The target was the bacterial molybdopterin synthase sulfur carrier subunit.

Target sequence (residues unprefixed): MRVRLRFFAALRERMGARAERSVEPGTTVGALWRALVAERPELAATRVRFAVNETYVEPSHRLADGDEVAFFPPVSGGA

Starting antibody Fv (heavy chain H:, light chain L:, each numbered sequentially): VH: QVQLQESGPGLVAPSQSLSITCTVSGFSLTSYHINWVRQPPGKGLEWLGMIYKKGNTYYNSALKSRLSISKDNSKSQVFLKMNSLHTDDTARYYCARGDNDPMGYWGQGTTVTVSS VL: DIVLTQSPASLSASVGETVTITCRASGNIDGYLAWYQQKQGKSPQLLVYYAKLLADGVPSRFSGSGSGTQYSLKINSLQPDDFGSYYCQHEGMTVYTFGGGTKLEIK

Co-folded model of the target and the binder:
């Protein structure tokens, strides 16, 4: 199945704003992120929040075909 | 049918090296991650390391100077090597498969005794 | 690295009782926690992952919960087959860590 990826803030600069990816049926958003970290190990220290179709989800959320998955790194505080 | 089977030396002398092979069937090593876990007699579980489907390896921080994990995808084998053995390394050694779950399928384990 | 502290270290309970085992992490693990059951002489078996997902074939009387640094495994209506050891495990991105274990004995 296919999902669309969106990367925000500092992740956008490293990964690009958007991508597409094939995943196995039953893949969770946490497993998807783990696969991305395996391809780019420098991401291992980044805490990331997930949204699927504009709703925040836990890592255990199972993906469906055509889902849009957004990845949000921690934001800097400040002015 | 998913299966993992560990094969090791049984008895090894201190200061020597340990080599264990995990032979898998029913799935491809290009599609799943493999973990190594040990359990000393009467004690808890200790994670040793993992090899990701794409070949990246990660190790228990306390042991990483002595550990090496590798695989041969075409032979369906994953290898654990541990150097500079100590009697405290006596344990049952397991390999386990993960993907969405961290370790959903386990081998039966193989006992390694480190003794002089 | 994350350190997991399980409690209690051991407990006894009767068939039919409900028990709860806890796992405290030294830092926020964002729900990346698994639970395993190990019966004497057997390999560990996955019960729960991502804090609350039951693994295939696990009875619904098992449930996981928690967030942040505090996690629990609950076993409703304890059966004779449930005795053994239970381990929590942090599902880190590059490092896994096990808790020290909880031995569950049936009275």
């Amino acid at each position: 199945m296919r999902v669309r990826l969106r990367f925000f803030a500092a992740l956008r600069e490293r990964m690009g704003a958007r991508a597409e990816r094939s995943v196995e049926p039953g893949t969770t958003v946490g497993a998807l992120w783990r696969a991305l970290v395996a391809e780019r190990p420098e991401l291992a220290a980044t805490r990331v929040r997930f949204a699927v179709n504009e709703t925040y989800v836990e890592p255990s959320h199972r993906l469906a075909d055509g889902d849009e998955v957004a990845f949000f790194p921690p934001v800097s505080g400040g002015a | 049918q998913v299966q993992l089977q560990e094969s090791g030396p049984g008895l090894v002398a201190p200061s020597q090296s340990l080599s264990i092979t995990c032979t898998v069937s029913g799935f491809s090593l290009t599609s799943y991650h493999i973990n190594w876990v040990r359990q000393p007699p009467g004690k808890g579980l200790e994670w040793l390391g993992m090899i990701y489907k794409k070949g990246n390896t990660y190790y228990n921080s306390a042991l990483k100077s002595r550990l090496s994990i590798s695989k041969d995808n075409s032979k369906s084998q994953v290898f654990l090597k541990m150097n500079s053995l100590h009697t405290d390394d006596t344990a049952r050694y397991y390999c386990a498969r993960g993907d969405n779950d961290p370790m959903g399928y386990w081998g039966q384990g193989t006992t390694v005794t480190v003794s002089s | 690295d994350i350190v997991l502290t399980q409690s209690p270290a051991s407990l006894s309970a009767s068939v039919g009782e409900t028990v709860t085992i806890t796992c405290r992490a030294s830092g926020n693990i964002d729900g990346y926690l698994a639970w395993y059951q190990q019966k004497q002489g057997k390999s560990p078996q996955l019960l729960v992952y991502y804090a609350k997902l039951l693994a295939d074939g696990v009875p619904s009387r098992f449930s996981g919960s928690g967030s942040g640094t505090q996690y629990s495994l609950k076993i409703n209506s304890l059966q004779p087959d449930d005795f053994g050891s239970y381990y929590c495990q942090h599902e880190g991105m590059t490092v896994y860590t096990f808790g020290g274990g909880t031995k569950l004995e049936i009275k």

All structures were predicted, and every verdict on binding was computed from them rather than measured.

## Step 1: L:50

After Y to F at position L:50, the binder likely bound tighter. The starting design had no reliable placement, whereas L:F50, in CDR-L2, settled against T28, G30, P59 and S60. This patch seemed to suit a ring without a hydroxyl, and the variant became the working design.

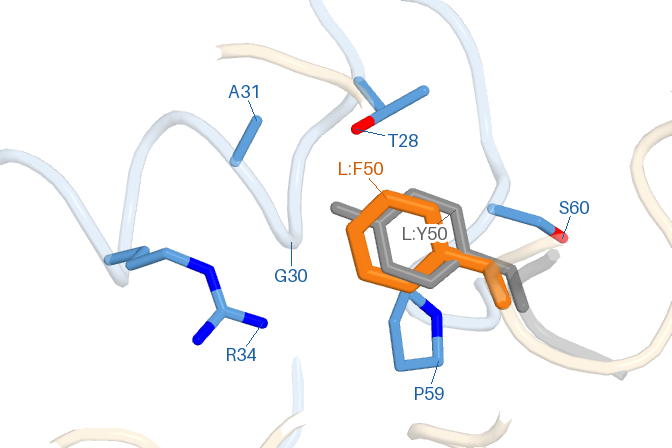
Y to F at L:50 near T28, G30, P59 and S60, with the old side chain gray, the new one orange and target residues blue. Each close-up shows one of several predicted models, with close polar atoms joined by dashes; the text follows the consensus of the predictions, so the two can differ.

## Step 2: H:100 and L:50

With N to H at position H:100 and F to Y at position L:50, the modelled complex seemed far more loosely bound. H:N100, in CDR-H3, had hydrogen-bonded to T28 and rested against A31, but now no convincing pose emerged. Restoring the tyrosine might alone explain that, so the histidine could not be judged.

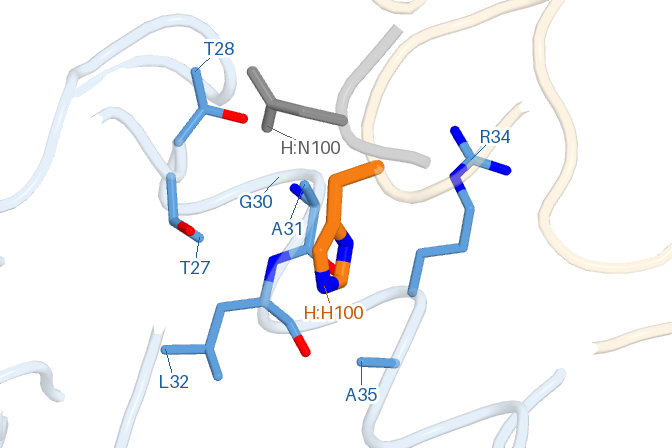
N to H at H:100, overlaid on the earlier pose near T28 and A31.

## Step 3: L:28

With N to Y at position L:28 in place, the binder roughly matched the working design in predicted binding. The CDR-L1 asparagine had only grazed R47, and tyrosine found no lasting contact, suggesting a peripheral position. The mutation was not kept.

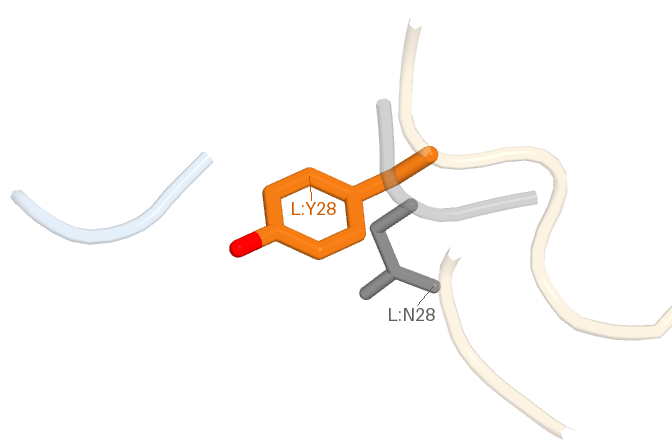
N to Y at L:28, with no target residue close enough to draw.

## Step 4: H:52

The model suggested that Y to F at position H:52 left affinity lower than before. The CDR-H2 tyrosine had leaned on A38, and without its hydroxyl the binder's placement became uncertain. That packing contact did not explain why the hydroxyl mattered.

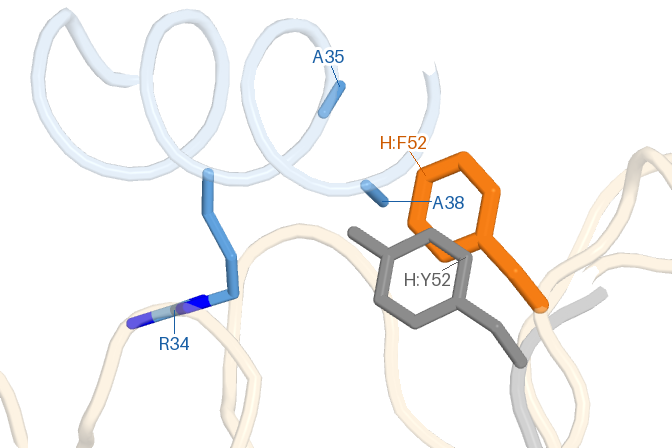
Y to F at H:52 beside R34, A35 and A38.

## Step 5: L:30 and L:94

Combining D to F at position L:30 with T to V at position L:94 was a large loss for predicted binding. L:D30 had formed a salt bridge with R47, while L:T94 had just brushed A44. The variant had no dependable pose. Losing the charge pair was a plausible cause, though neither mutation was tested alone.

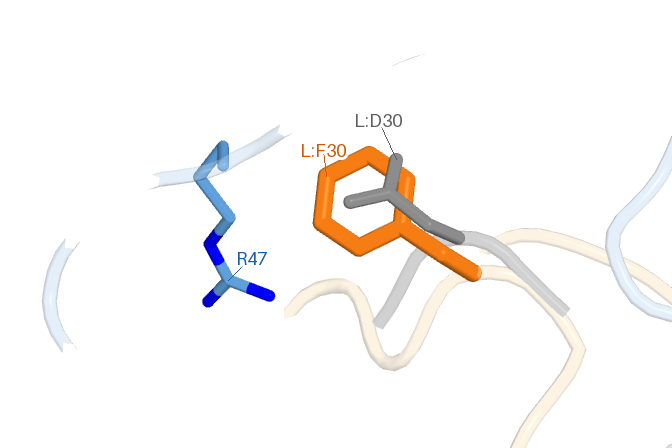
D to F at L:30 beside R47.

## Step 6: L:91

After E to M at position L:91, the binder likely bound much tighter. The CDR-L3 glutamate had held R34 through a salt bridge and a backbone hydrogen bond, while methionine scarcely reached it. Elsewhere, L:Y32 gained packing against G30 and R34, and L:F50 against A31, although H:N100 stopped packing against T28. Burying a carboxylate is costly, and removing this one may have let the nearby rings seat better. The mutation was kept.

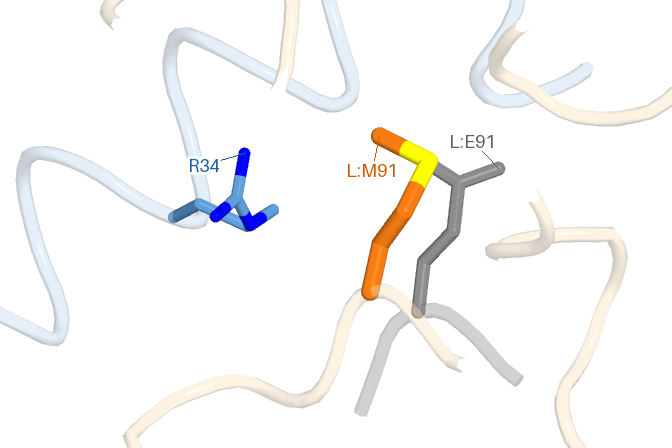
E to M at L:91 beside R34.

## Step 7: L:50

With F to R at position L:50, the predicted complex seemed much more loosely bound. Phenylalanine had covered T28, G30, A31, P59 and S60, whereas arginine gave no trustworthy pose. A flexible, charged side chain was probably a poor match for these small, uncharged residues.

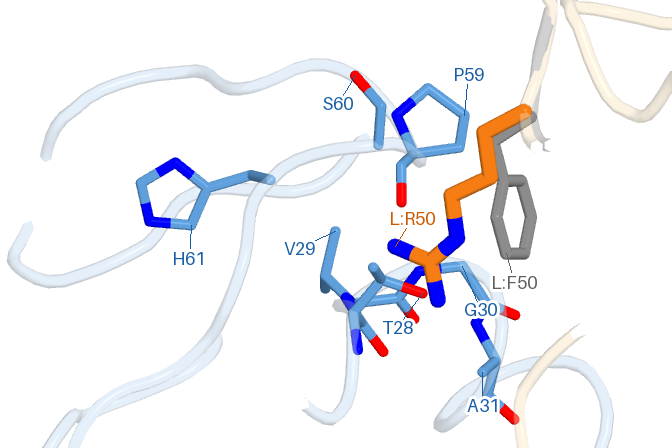
F to R at L:50, overlaid on the earlier pose near T28, G30, P59 and S60.

## Step 8: H:58

With Y to F at position H:58 in place, the binder was predicted to outperform the working design, and replaced it. The CDR-H2 tyrosine had hydrogen-bonded to the A38 backbone and lain against P41. Phenylalanine packed against both, suggesting that nonpolar contact was worth more here than the hydrogen bond.

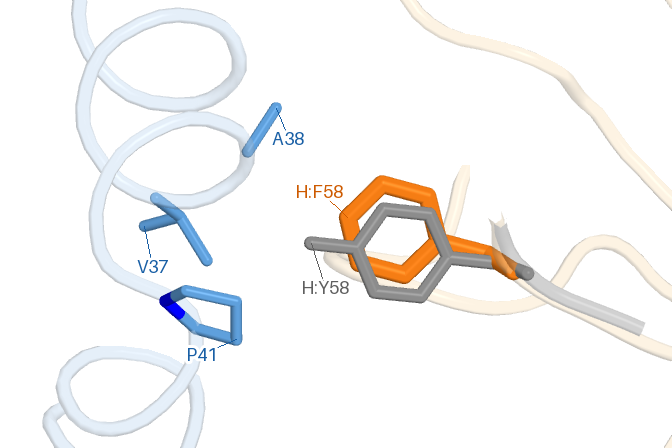
Y to F at H:58 beside V37, A38 and P41.

## Step 9: H:56

The model suggested that N to E at position H:56 lowered affinity. Asparagine had skimmed A38, and glutamate also came within marginal reach of E39. Repulsion between the carboxylates may have outweighed a new hydrogen bond from L:Y49 to R62.

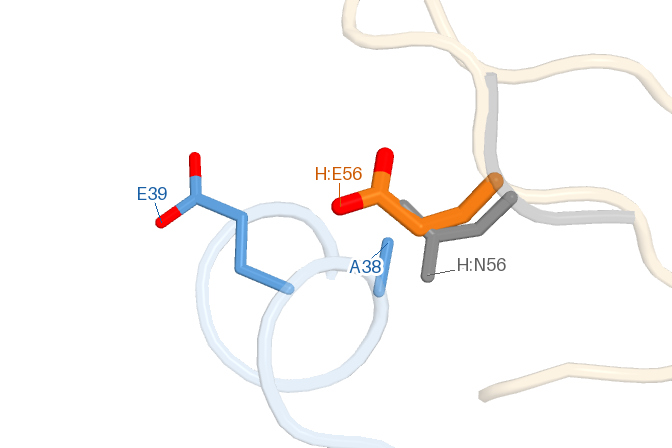
N to E at H:56 beside A38 and E39.

## Step 10: L:93

M to F at position L:93 was a loss for computed binding. The CDR-L3 methionine had nestled among W33, R34, V37 and A44. Phenylalanine kept all but A44, perhaps because a rigid ring could not follow the surface as a flexible chain did.

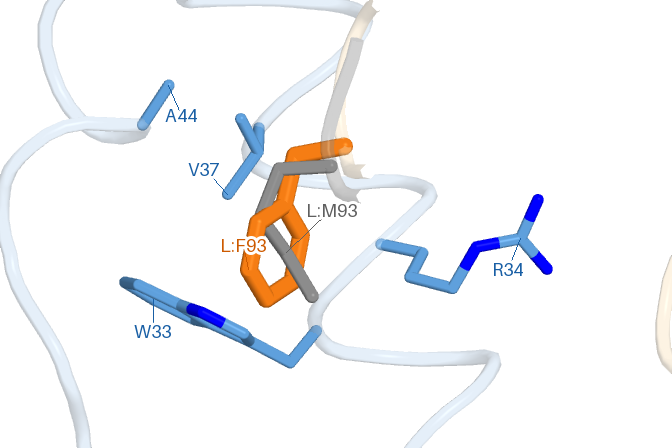
M to F at L:93 among W33, R34, V37 and A44.

## Step 11: H:52

After Y to D at position H:52, the binder likely bound far more loosely. By now the tyrosine packed against A38 and E39 and hydrogen-bonded to E39. Aspartate left no credible pose, presumably because it removed the ring and brought like charges together. The hydrogen bond also offered a possible reason for phenylalanine's earlier setback.

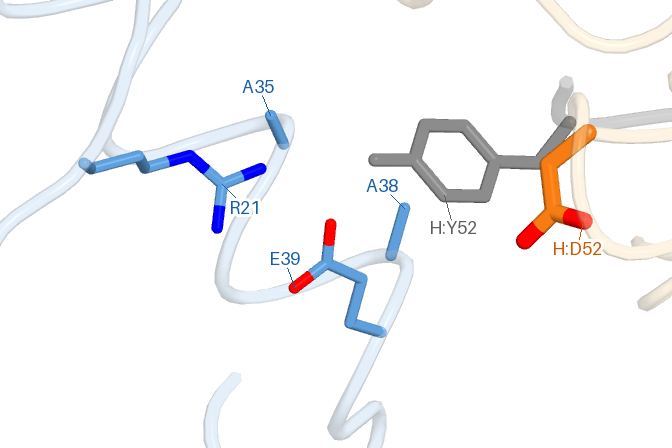
Y to D at H:52, overlaid on the earlier pose near A35, A38 and E39.

## Step 12: L:53

With L to G at position L:53, the modelled complex seemed far more loosely bound. Leucine had packed against S60, which glycine hardly reached. L:Y49 gained contacts with T28 and R62, and L:D56 paired with R62, but H:N100 lost a hydrogen bond to T28 and its packing against A31, and L:Y32 left G30. Glycine may have loosened CDR-L2 and shifted the wider interface.

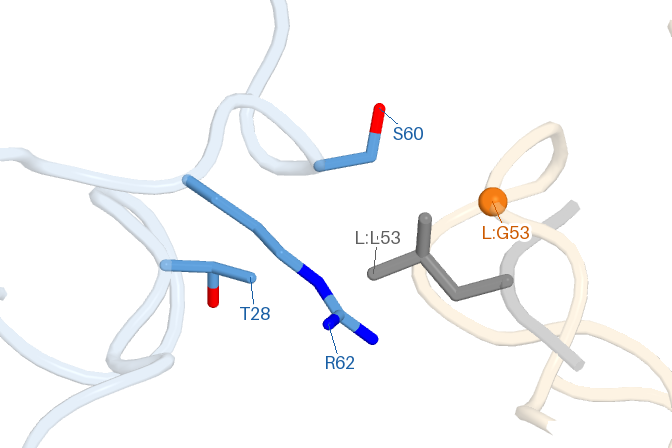
L to G at L:53 near T28, S60 and R62.

## Step 13: H:33 and H:100

With H to Y at position H:33 and N to T at position H:100 in place, the binder outperformed the working design in the predictions. In CDR-H1, histidine had made no stable contact, whereas H:Y33 hydrogen-bonded to R34. H:T100 packed against T28 and A31, giving up asparagine's hydrogen bonds to G26 and T28 and its contact with T27. H:Y52 also reached A35, and L:Y49 hydrogen-bonded to R62. Both mutations were carried forward, their separate contributions unknown.

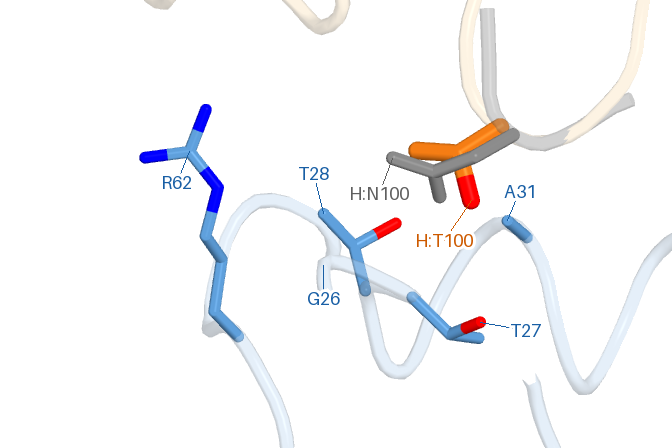
N to T at H:100 near G26, T27, T28 and A31.

## Step 14: L:93

The model suggested that M to F at position L:93 left affinity lower in this new background. The ring again missed A44, and H:Y52 lost its contact with A35. The heavy-chain mutations had apparently done nothing to accommodate it.

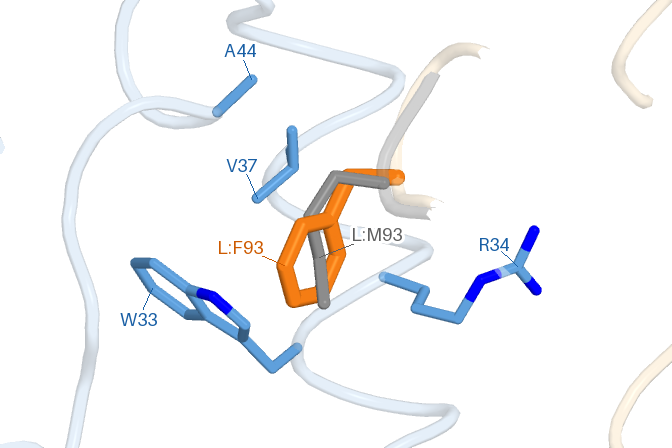
M to F at L:93 beside W33, R34, V37 and A44.

## Step 15: L:50 and L:93

F to Y at position L:50 together with M to F at position L:93 was a large loss for predicted binding. L:Y50 traded packing against A31 for a hydrogen bond to its backbone, and L:F93 lacked the A44 contact. L:M91 gained a backbone hydrogen bond to R34, but L:Y32 came away from G30 and R34, and L:Y96 lost its hydrogen bond to R34. The drop exceeded that from L:F93 alone, implicating the tyrosine.

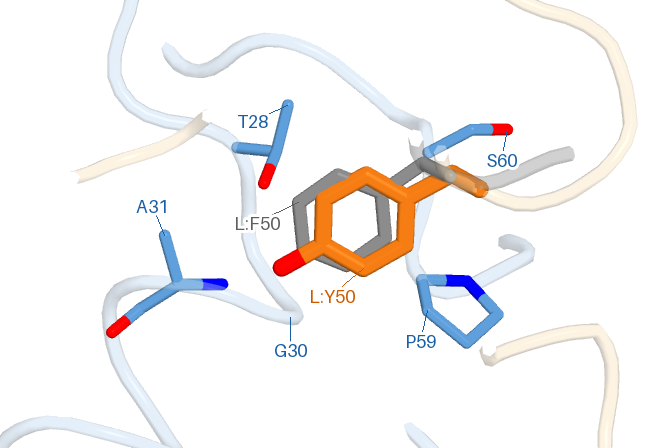
F to Y at L:50 near T28, G30, A31, P59 and S60.

## Step 16: L:50

After F to Y at position L:50 alone, the binder likely bound much more loosely. The hydrogen bond to the A31 backbone returned, along with the same losses at L:Y32 and L:Y96. New contacts from H:Y33 and L:M91 to R34 did not compensate. Accommodating the hydroxyl seemed enough to disturb the aromatic contacts around R34.

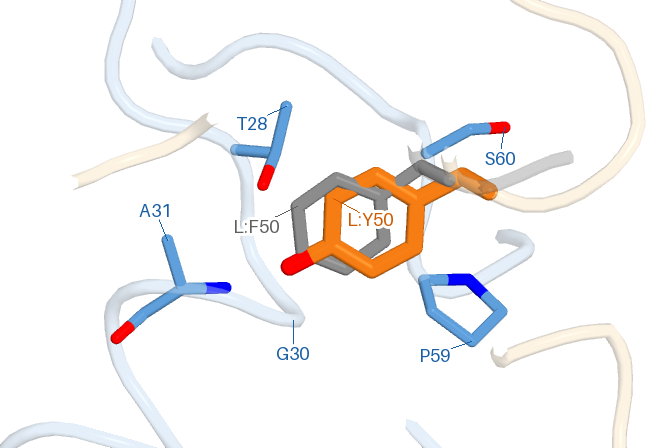
F to Y at L:50 beside T28, G30, A31, P59 and S60.

## Step 17: H:32 and L:93

With Y to A at position H:32 and M to F at position L:93, the predicted complex seemed more loosely bound. Neither residue at H:32 engaged the target consistently. The lost contacts with A44 and A35 repeated those seen with L:F93 alone, so the alanine probably mattered little.

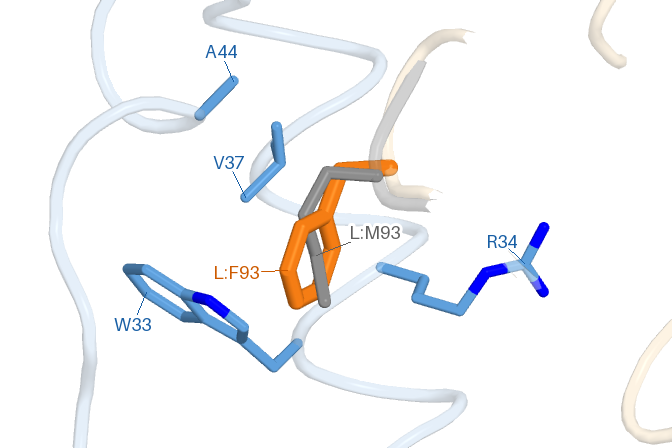
M to F at L:93 near W33, R34, V37 and A44.

## The resulting design

The best design came from step 13 and was predicted to bind far better than the start, with a confidently modelled interface. It carried H:Y33, H:F58, H:T100, L:F50 and L:M91.

Final sequence: VH: QVQLQESGPGLVAPSQSLSITCTVSGFSLTSYYINWVRQPPGKGLEWLGMIYKKGNTFYNSALKSRLSISKDNSKSQVFLKMNSLHTDDTARYYCARGDTDPMGYWGQGTTVTVSS VL: DIVLTQSPASLSASVGETVTITCRASGNIDGYLAWYQQKQGKSPQLLVYFAKLLADGVPSRFSGSGSGTQYSLKINSLQPDDFGSYYCQHMGMTVYTFGGGTKLEIK

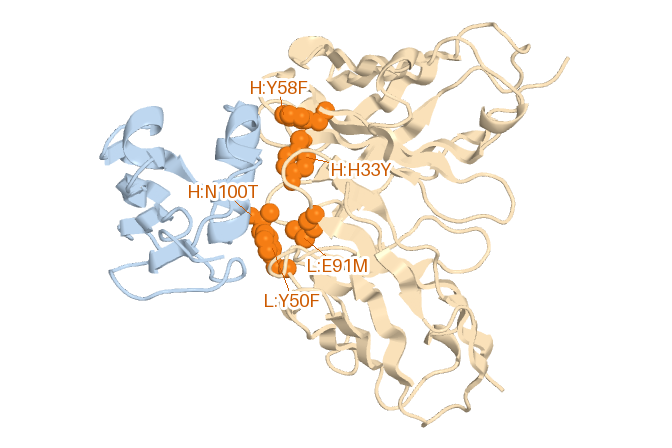
The whole final complex, with the target pale blue, the binder pale orange and side chains that differ from the start as orange spheres.

The predictions favored phenylalanine at L:50 over the patch formed by T28, G30, A31, P59 and S60, supported by leucine at L:53, and another phenylalanine at H:58 against A38 and P41. They preferred methionine to glutamate at L:91, and to phenylalanine at L:93. R34 was held by packing from L:Y32, L:M93 and L:Y96, and by hydrogen bonds from H:Y33, L:Y96 and the L:G92 backbone. H:Y33 and H:T100 were favored as a pair.

The preferred polar contacts included tyrosine at H:52 bonding to E39, L:Y49 bonding to R62, and salt bridges from H:K54 to E39, L:K52 to E58 and L:D30 to R47, though no bridge in this set was tested alone. The predictions argued against tyrosine or arginine at L:50, glycine at L:53, phenylalanine at L:93 or H:52, and acidic side chains near E39.